# Designing a minibinder against a Burkholderia NinX family protein

The target is a phage protein of the NinX family, from Burkholderia.

Target sequence: MKVGELSGALLDYWVCKGEGLNVIVAMRENCGDTEPSCLEVNDRGVRILRHMPSTTWAEGGPIIDRVPFGIFERVDGEWAAGIYRPQAGMRDLCIAYQTGETLLIAAMRAYVASKFGDEVPDEE

Starting binder sequence: GRVTERFVRELYEELRPLAKSKEQKEDLEAIFEKISERVRRPGDSFTKEEVRQEFFNLAFDVLLQ

The two are predicted to dock like this:
Amino acid sequence: MKVGELSGALLDYWVCKGEGLNVIVAMRENCGDTEPSCLEVNDRGVRILRHMPSTTWAEGGPIIDRVPFGIFERVDGEWAAGIYRPQAGMRDLCIAYQTGETLLIAAMRAYVASKFGDEVPDEE
Amino acid sequence: GRVTERFVRELYEELRPLAKSKEQKEDLEAIFEKISERVRRPGDSFTKEEVRQEFFNLAFDVLLQ
């Protein structure tokens, strides 16, 4: 699956994988959910925290603050986010560039791409 | 109103007596600690209702299993 197509719980899942968390994507049986959630699990598979970094600033903002984003811009009515790393010489290397409907989505897609490349495995 | 660790502890103490097994007690405590850590972070914008709903969703999954 292309990282630029990730949204919702699947995007959140790959962000959390990039953070080194043990996460699953599941519908919550007891909550009447209409959409899947990204859920951190412990060693017994017990769901101990829901993660929504692509839609919740309190969760995604710390990632944006820590990761070396070099650019945020509006492109054709969407947001774009780029991550750059310094390299020997004068020019930074663009290692990921992604778009999204919100800045948070674009930033989280760029973060995922910086960790895993432009494509990730299809997971269910 | 801003969510505090005290508010999260009050939710935890409400549910703690319902945990019957060692595993349920450990899992409920893990949920409490994760949510407490989350609300401790600078720039937190969670409402009390959001925190209550999420805590209860996670906790009841543990307690009803």

All structures and outcomes here come from computational prediction, and none from binding experiments.

1. Asn57Asp, in the binder's third helix, makes predicted binding stronger. The asparagine rests against target Cys31. Aspartate keeps that contact and adds a salt bridge to target Arg28 in the same loop, which plausibly explains the gain. Nearby, binder Glu54 trades its salt bridge with target Arg50 for a hydrogen bond to that residue's backbone. This mutant becomes the running best.

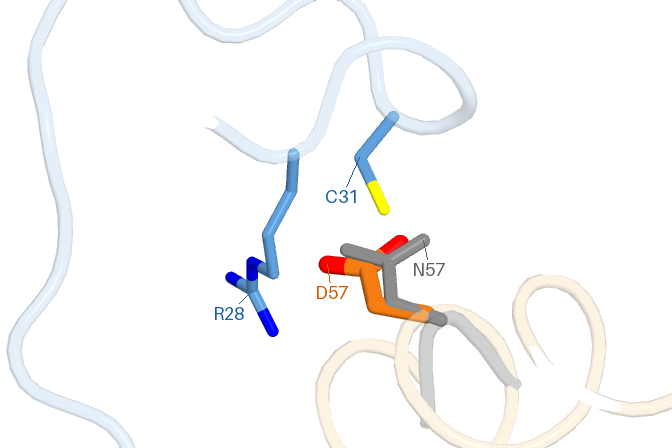
Asn57Asp beside target Arg28 and Cys31, with the old side chain in gray, the new one in orange and target residues in blue. In every panel, a dashed line is a polar contact in that particular model; the text goes by what most predictions agree on, which may be fewer bonds.

2. The Glu54Thr mutant is predicted to be strongly affinity-lowering. Binder Glu54, also in the third helix, lies against target Arg50 and hydrogen-bonds to its backbone. With threonine, no reliable complex emerges. A short, neutral side chain probably serves this arginine-rich patch poorly, and its branching near the backbone is also unfavorable in a helix. Glu54 stays.

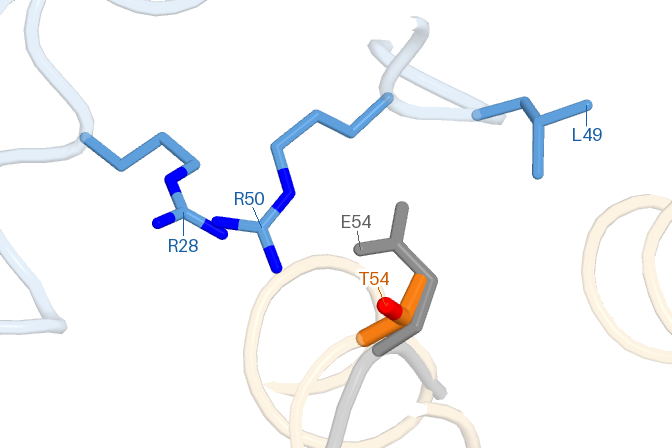
Glu54Thr with target Arg28, Leu49 and Arg50.

3. Given Glu23Lys and Asp27Glu, both in the second helix, the mutant is expected to fall far short of the running best in binding. Binder Glu23 only grazes target Arg44, while binder Asp27 forms a salt bridge with it and touches target Val46. The mutant cannot be placed on the target with confidence. Lysine may repel the arginine, or the longer acid may fit badly. Neither replacement is kept.

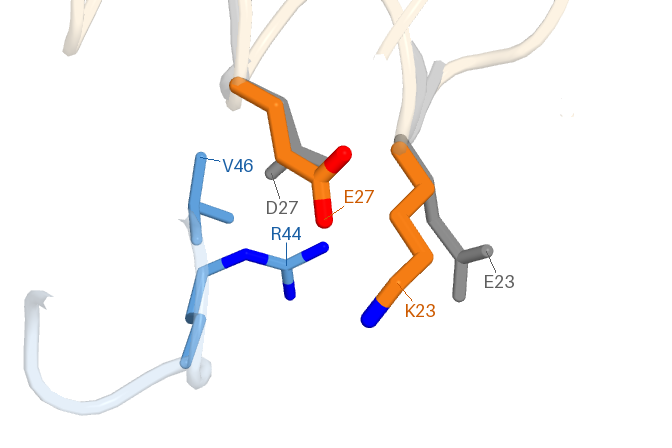
Glu23Lys and Asp27Glu near target Arg44 and Val46, with the mutant overlaid on the earlier design's pose.

4. Glu23Asp and Glu54Thr make the binder bind much worse in the prediction. The first shortens an acid at the fringe of target Arg44, and the second again removes the glutamate beside target Arg50. The binding arrangement is left uncertain. Since Glu54Thr does this alone, we learn little about Asp23, and the pair is discarded.

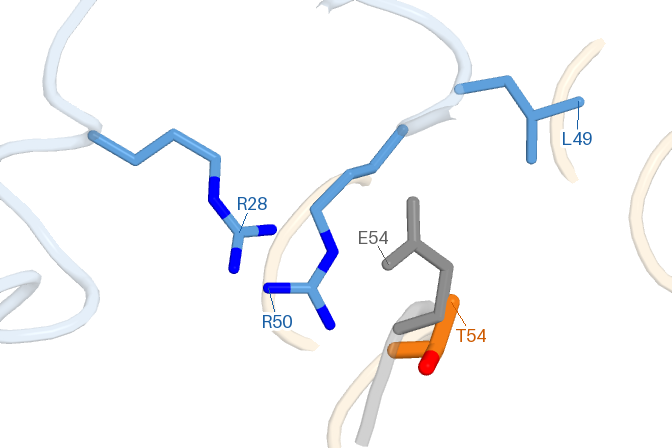
Glu54Thr with target Arg28, Leu49 and Arg50.

5. Arg38Gln and Phe46Gln make predicted binding weaker. From the second helix, binder Arg38 lies along target Leu49, hydrogen-bonds to the backbone of target Arg50 and pairs with target Glu59. Glutamine, shorter and uncharged, only brushes them. In the binder's following loop, Phe46 covers target Ala58 and Glu59, whereas Gln46 finds no lasting partner. Either loss could matter, and both original residues stay.

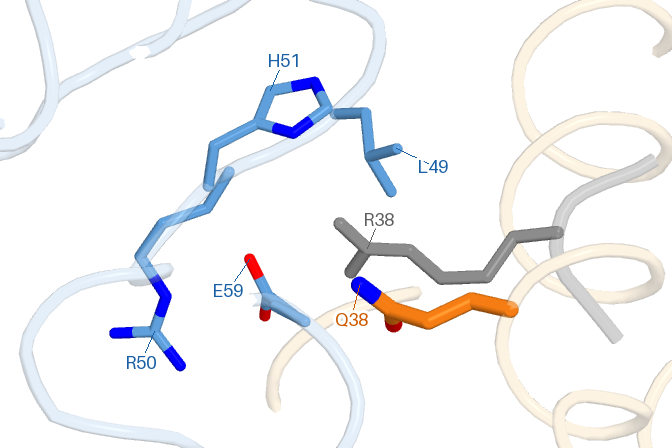
Arg38Gln with target Leu49, Arg50, His51 and Glu59.

6. The mutant carrying Glu54Phe and Leu58Pro is modelled as strongly affinity-lowering. Binder Leu58 normally nestles against target Arg47, Ile48 and Leu49, and Glu54 against target Arg50. No dependable binding geometry remains. Phenylalanine removes the acid, while proline lacks the backbone NH that the third helix needs, so either could be responsible. Both are dropped.

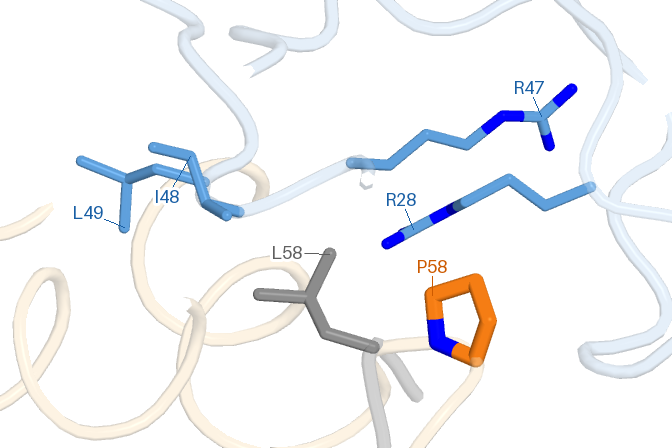
Leu58Pro near target Arg28, Arg47, Ile48 and Leu49, with the mutant overlaid on the earlier design's pose.

7. Given Ile31Leu and Lys34Pro, the mutant is expected to bind far less well than the running best. Binder Ile31 touches target Val46 and Ile48. Binder Lys34 lays its carbon chain across target Ile48 and Leu49 and forms a salt bridge with target Glu40. The mutant has no well-defined position on the target. Proline, which removes the charge and may kink the second helix, is the likelier cause, though it is not tested alone. Neither is retained.

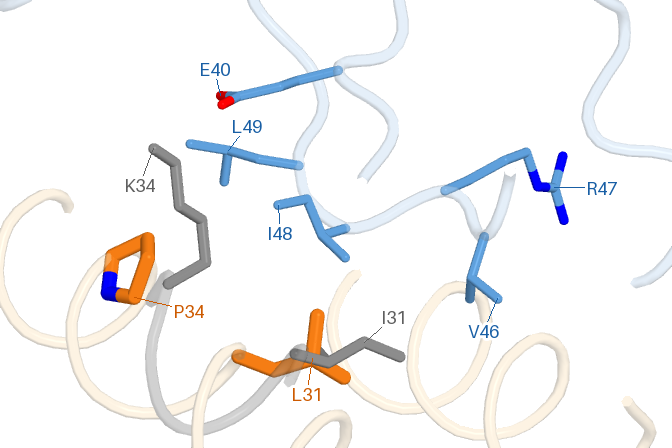
Ile31Leu and Lys34Pro with target Glu40, Val46, Arg47, Ile48 and Leu49.

8. Ala30Gln and Glu54Asp make the binder bind better in the prediction. In the second helix, alanine scarcely reaches target Asn42 and Ile48, whereas glutamine hydrogen-bonds to the first and leans on the second. Binder Asp54 exchanges the glutamate's backbone hydrogen bond for salt bridges with target Arg28 and Arg50. Set beside threonine, this suggests that charge matters more than length at 54. Binder Asp57 loses its own bridge to target Arg28 but gains hydrogen bonds with the backbone of target Asn30. The replacements share the credit and enter the running best together.

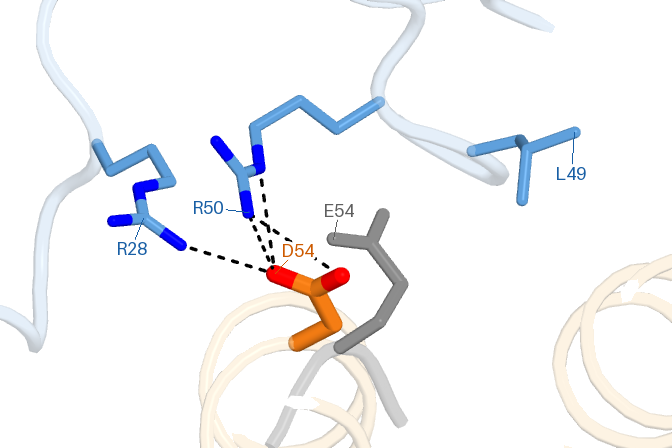
Glu54Asp with target Arg28, Leu49 and Arg50.

9. Asp57Leu and Leu58Ile make predicted binding much weaker. Binder Asp57 hydrogen-bonds to the backbone of target Glu29 and Asn30 and touches target Arg28 and Cys31. Leucine's side chain cannot form hydrogen bonds, and only the Cys31 contact survives. Binder Ile58 still meets target Ile48 but loses Arg47. The third helix thus seems to loosen at adjacent positions, and the running best is unchanged.

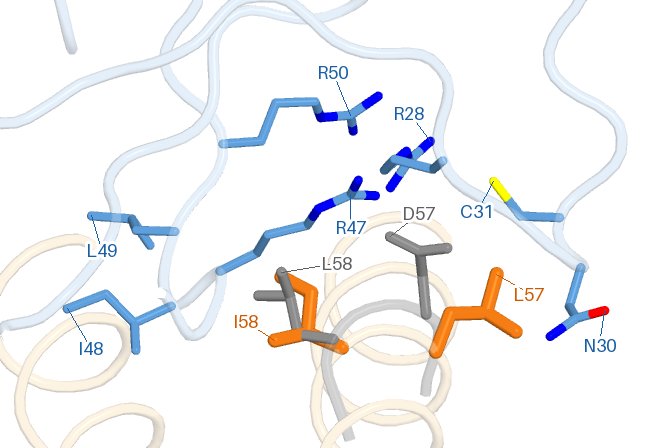
Asp57Leu and Leu58Ile with target Arg28, Asn30, Cys31 and Arg47 through Arg50.

10. The combination of Asp27Glu and Leu58Met is predicted to be strongly affinity-lowering. Binder Glu27 keeps the salt bridge to target Arg44 but loses the aspartate's hydrogen bond to target Asn42. Binder Met58 keeps the leucine's contacts and adds target Leu49. Salt bridges from binder Glu26 to target Arg44 and from binder Asp61 to target Arg47 also disappear. The longer acid may disturb the polar network around it, but this pair cannot establish that. Both are set aside.

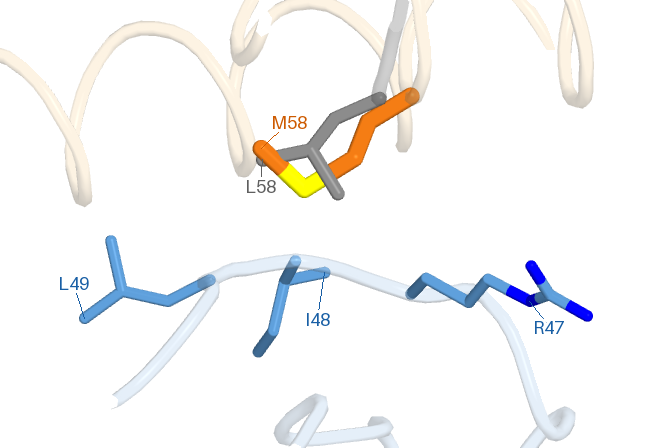
Leu58Met with target Arg47, Ile48 and Leu49.

11. Given Arg41Leu and Phe60Met, the mutant is expected to surpass the running best in binding. In the binder's loop, Arg41 hardly meets target Ala58, while leucine settles against it, a natural pairing of nonpolar side chains. Binder position 60, in the third helix, only skims target Asn30 with either residue. The visible change is therefore at 41, although Met60 may contribute. Both are carried forward.

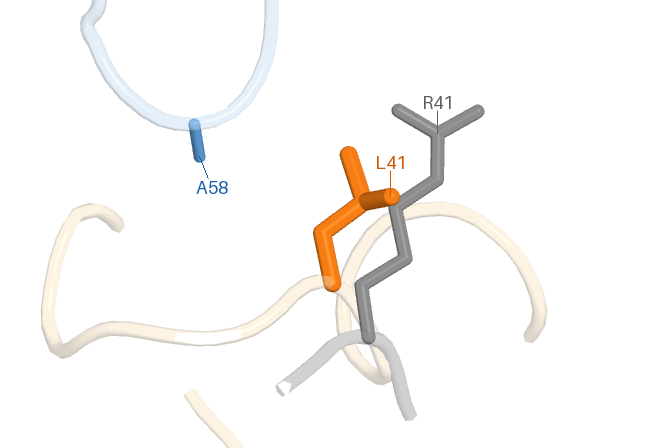
Arg41Leu with target Ala58.

12. Asp61Asn and Gln65Ser make the binder bind better, as modelled. Late in the third helix, binder Asp61 hydrogen-bonds to target Asn30 but also sits against target Glu29, another acid. Asparagine keeps the hydrogen bond and drops that contact, perhaps relieving repulsion. Binder Phe56 now touches target Asn30 too. The binder's last residue has no stable partner before or after, so the contacts suggest no role for Ser65. Both join the running best.

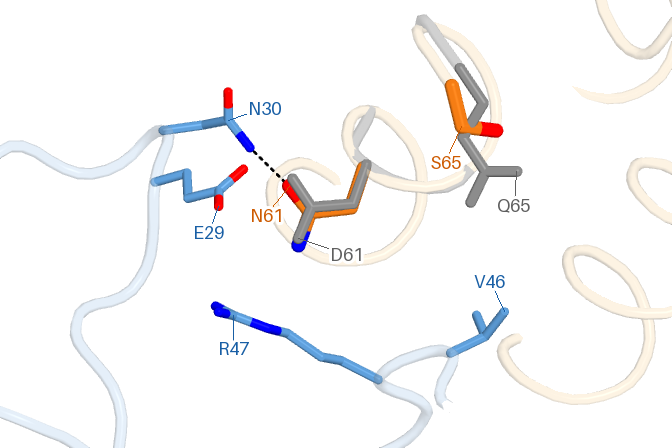
Asp61Asn and Gln65Ser, with target Glu29, Asn30, Val46 and Arg47.

13. Glu23Tyr and Leu58Ile make predicted binding much weaker. Binder Glu23 now rests against target Arg44, and Leu58 against target Arg47 and Ile48. The mutant yields no trustworthy complex. Tyrosine removes a complementary charge, and isoleucine moves the side-chain branch next to the backbone. Ile58 also appears in mutant 9, which casts suspicion on it without isolating it. Neither is adopted.

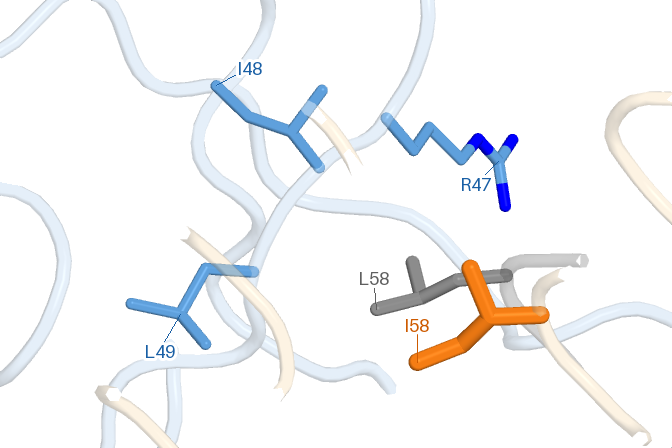
Leu58Ile near target Arg47, Ile48 and Leu49, with the mutant overlaid on the earlier design's pose.

14. The mutant with Glu26Val and Leu58Asp is computed to be strongly affinity-lowering. In the second helix, valine gives up binder Glu26's salt bridge to target Arg44 and finds nothing in return. Binder Asp58 makes only glancing contact where leucine fitted closely. Despite the charge on target Arg47, this spot appears to need nonpolar bulk more than an acid. The running best stands.

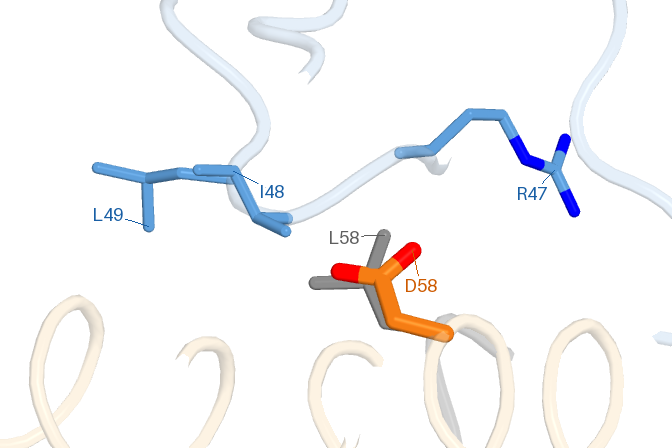
Leu58Asp with target Arg47, Ile48 and Leu49.

15. Given Gln30Pro and Arg38Tyr, the mutant is expected to fall far below the running best in binding. Proline loses binder Gln30's hold on target Asn42 and Ile48 and probably distorts the second helix. Binder Tyr38 hydrogen-bonds to target Glu59 and the Arg50 backbone and touches target Met52, but cannot form a salt bridge. The binder shifts on the target, and its Ile31 leaves target Ile48. New contacts elsewhere apparently do not compensate, and both replacements are dropped.

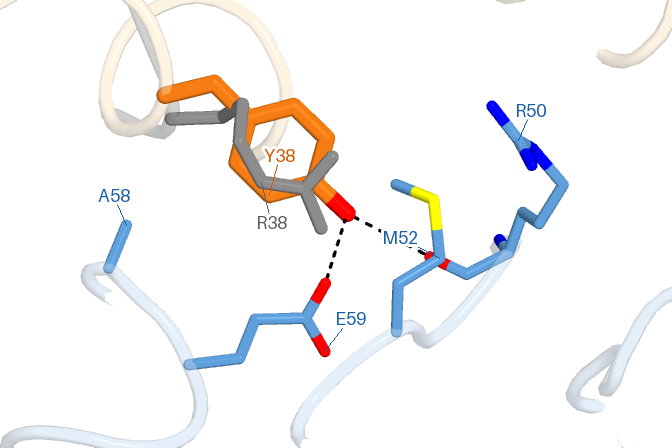
Arg38Tyr with target Arg50, Met52, Ala58 and Glu59, with the earlier binder overlaid on the new pose.

16. Asp27Lys and Arg38Glu make the binder bind far worse in the prediction. Each reverses a charge in a salt bridge, putting a base where the binder faces target Arg44 and an acid where it faces target Glu59. No convincing complex results. Repulsion at either site is a reasonable explanation, and the original charges stay.

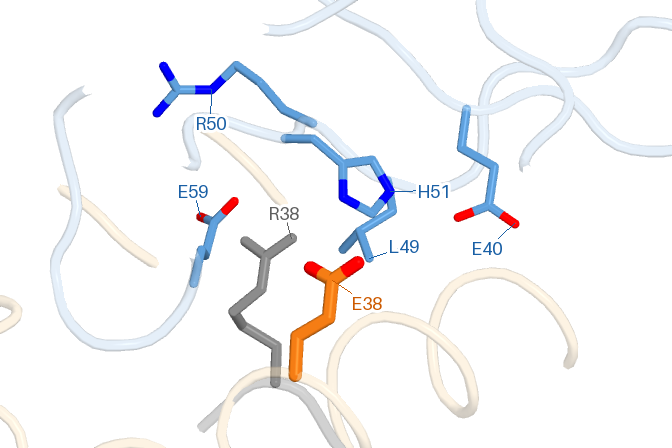
Arg38Glu near target Glu40, Leu49, Arg50, His51 and Glu59, with the mutant overlaid on the earlier design's pose.

17. Gln30Lys and Phe46His make predicted binding weaker. Binder Lys30 loses the hydrogen bond to target Asn42 and scarcely touches target Ile48. Histidine, smaller and more polar than phenylalanine, only grazes target Thr56 and leaves Ala58. Binder Ser45 also loses its hydrogen bond to the target's Ala58 backbone, suggesting a less securely seated loop. The effects cannot be separated, and neither replacement is kept.

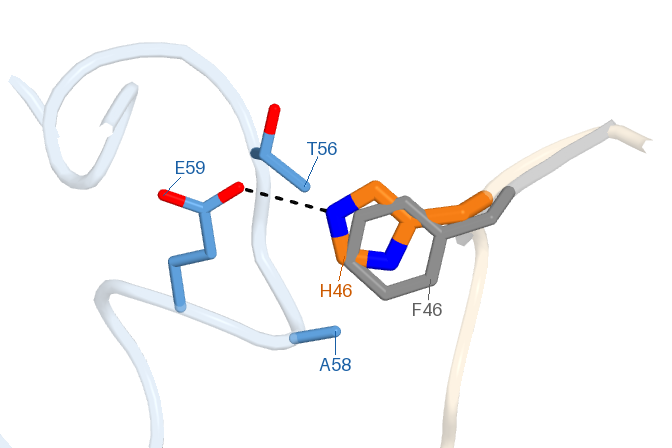
Phe46His with target Thr56, Ala58 and Glu59.

18. The mutant with Ile35Leu and Leu58Met is predicted to be roughly affinity-preserving. Binder position 35, in the second helix, stays at the edge of target Leu49. Binder Met58 again covers target Arg47, Ile48 and Leu49. Flexible, nonpolar methionine therefore seems acceptable here, which points to Asp27Glu as the likelier problem in mutant 10, although the surrounding sequence differs. The running best is retained.

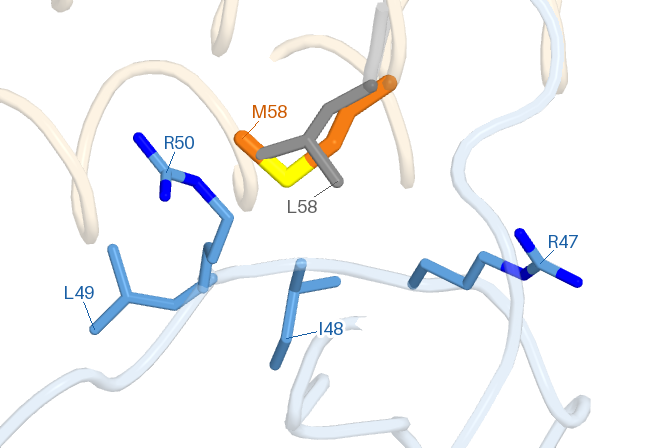
Leu58Met with target Arg47, Ile48, Leu49 and Arg50.

19. Given Arg38Tyr and Leu41Arg, the mutant is expected to fall short of the running best in binding. Binder Tyr38 hydrogen-bonds to target Glu59, but the salt bridge and the contacts with target Leu49 and Arg50 are gone. The restored binder Arg41 still touches target Ala58, while binder Ser45 loses its hold there. Either replacement could unsettle this end of the interface, and neither is carried forward.

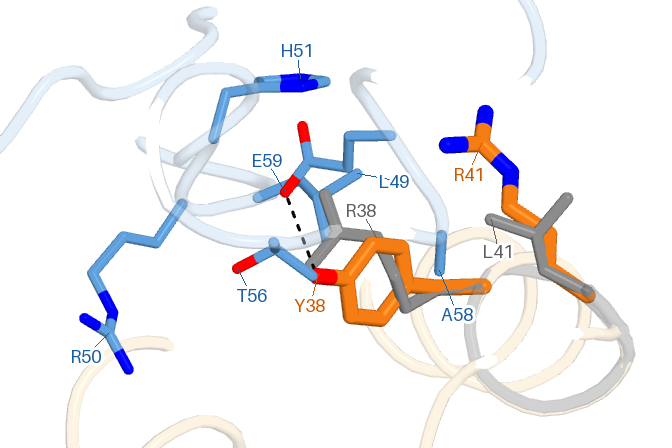
Arg38Tyr and Leu41Arg with target Leu49, Arg50, His51, Thr56, Ala58 and Glu59.

The best design overall is mutant 12, which carries Ala30Gln, Arg41Leu, Glu54Asp, Asn57Asp, Phe60Met, Asp61Asn and Gln65Ser. It is predicted to bind far better than the starting design, with a confidently modelled interface.

Final binder sequence: GRVTERFVRELYEELRPLAKSKEQKEDLEQIFEKISERVRLPGDSFTKEEVRQDFFDLAMNVLLS

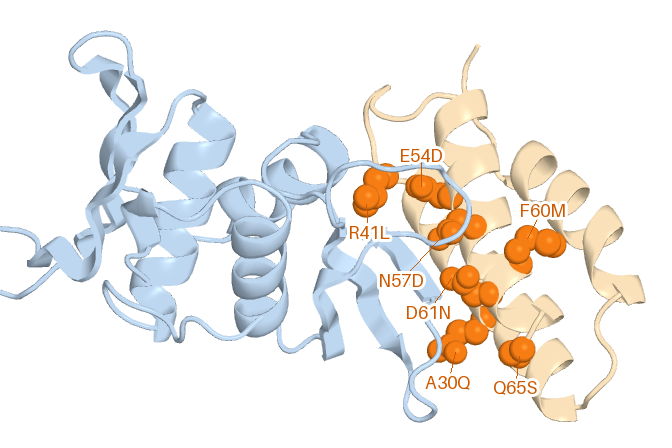
The final complex, with the target in pale blue, the binder in pale orange and the side chains that differ from the start as orange spheres.

What does this target want? The predictions favor a nonpolar center surrounded by matched charges. At the center, binder Ile31, Leu58 and the carbon chain of Lys34 cover the target strand around Ile48, and methionine seems tolerated at 58. Along the binder's second helix, they favor the acids Glu26 and Asp27 facing target Arg44, Gln30 hydrogen-bonding to target Asn42, and the bases Lys34 and Arg38 facing target Glu40 and Glu59. In the binder's loop, they favor nonpolar Leu41 and Phe46 against target Ala58. On the third helix, they favor Asp54 for target Arg28 and Arg50, Asp57 for the target loop from Arg28 to Cys31, and neutral Asn61 for target Asn30.

The predictions argue against proline in the contacting helices, reversed charges at 27 or 38, losing the acid at 54 or the arginine at 38, lengthening Asp27, leucine at 57, more polar residues at 46, and isoleucine or aspartate at 58. Only Asn57Asp and Glu54Thr are tested singly, so the other preferences are inferred from paired replacements and modelled contacts.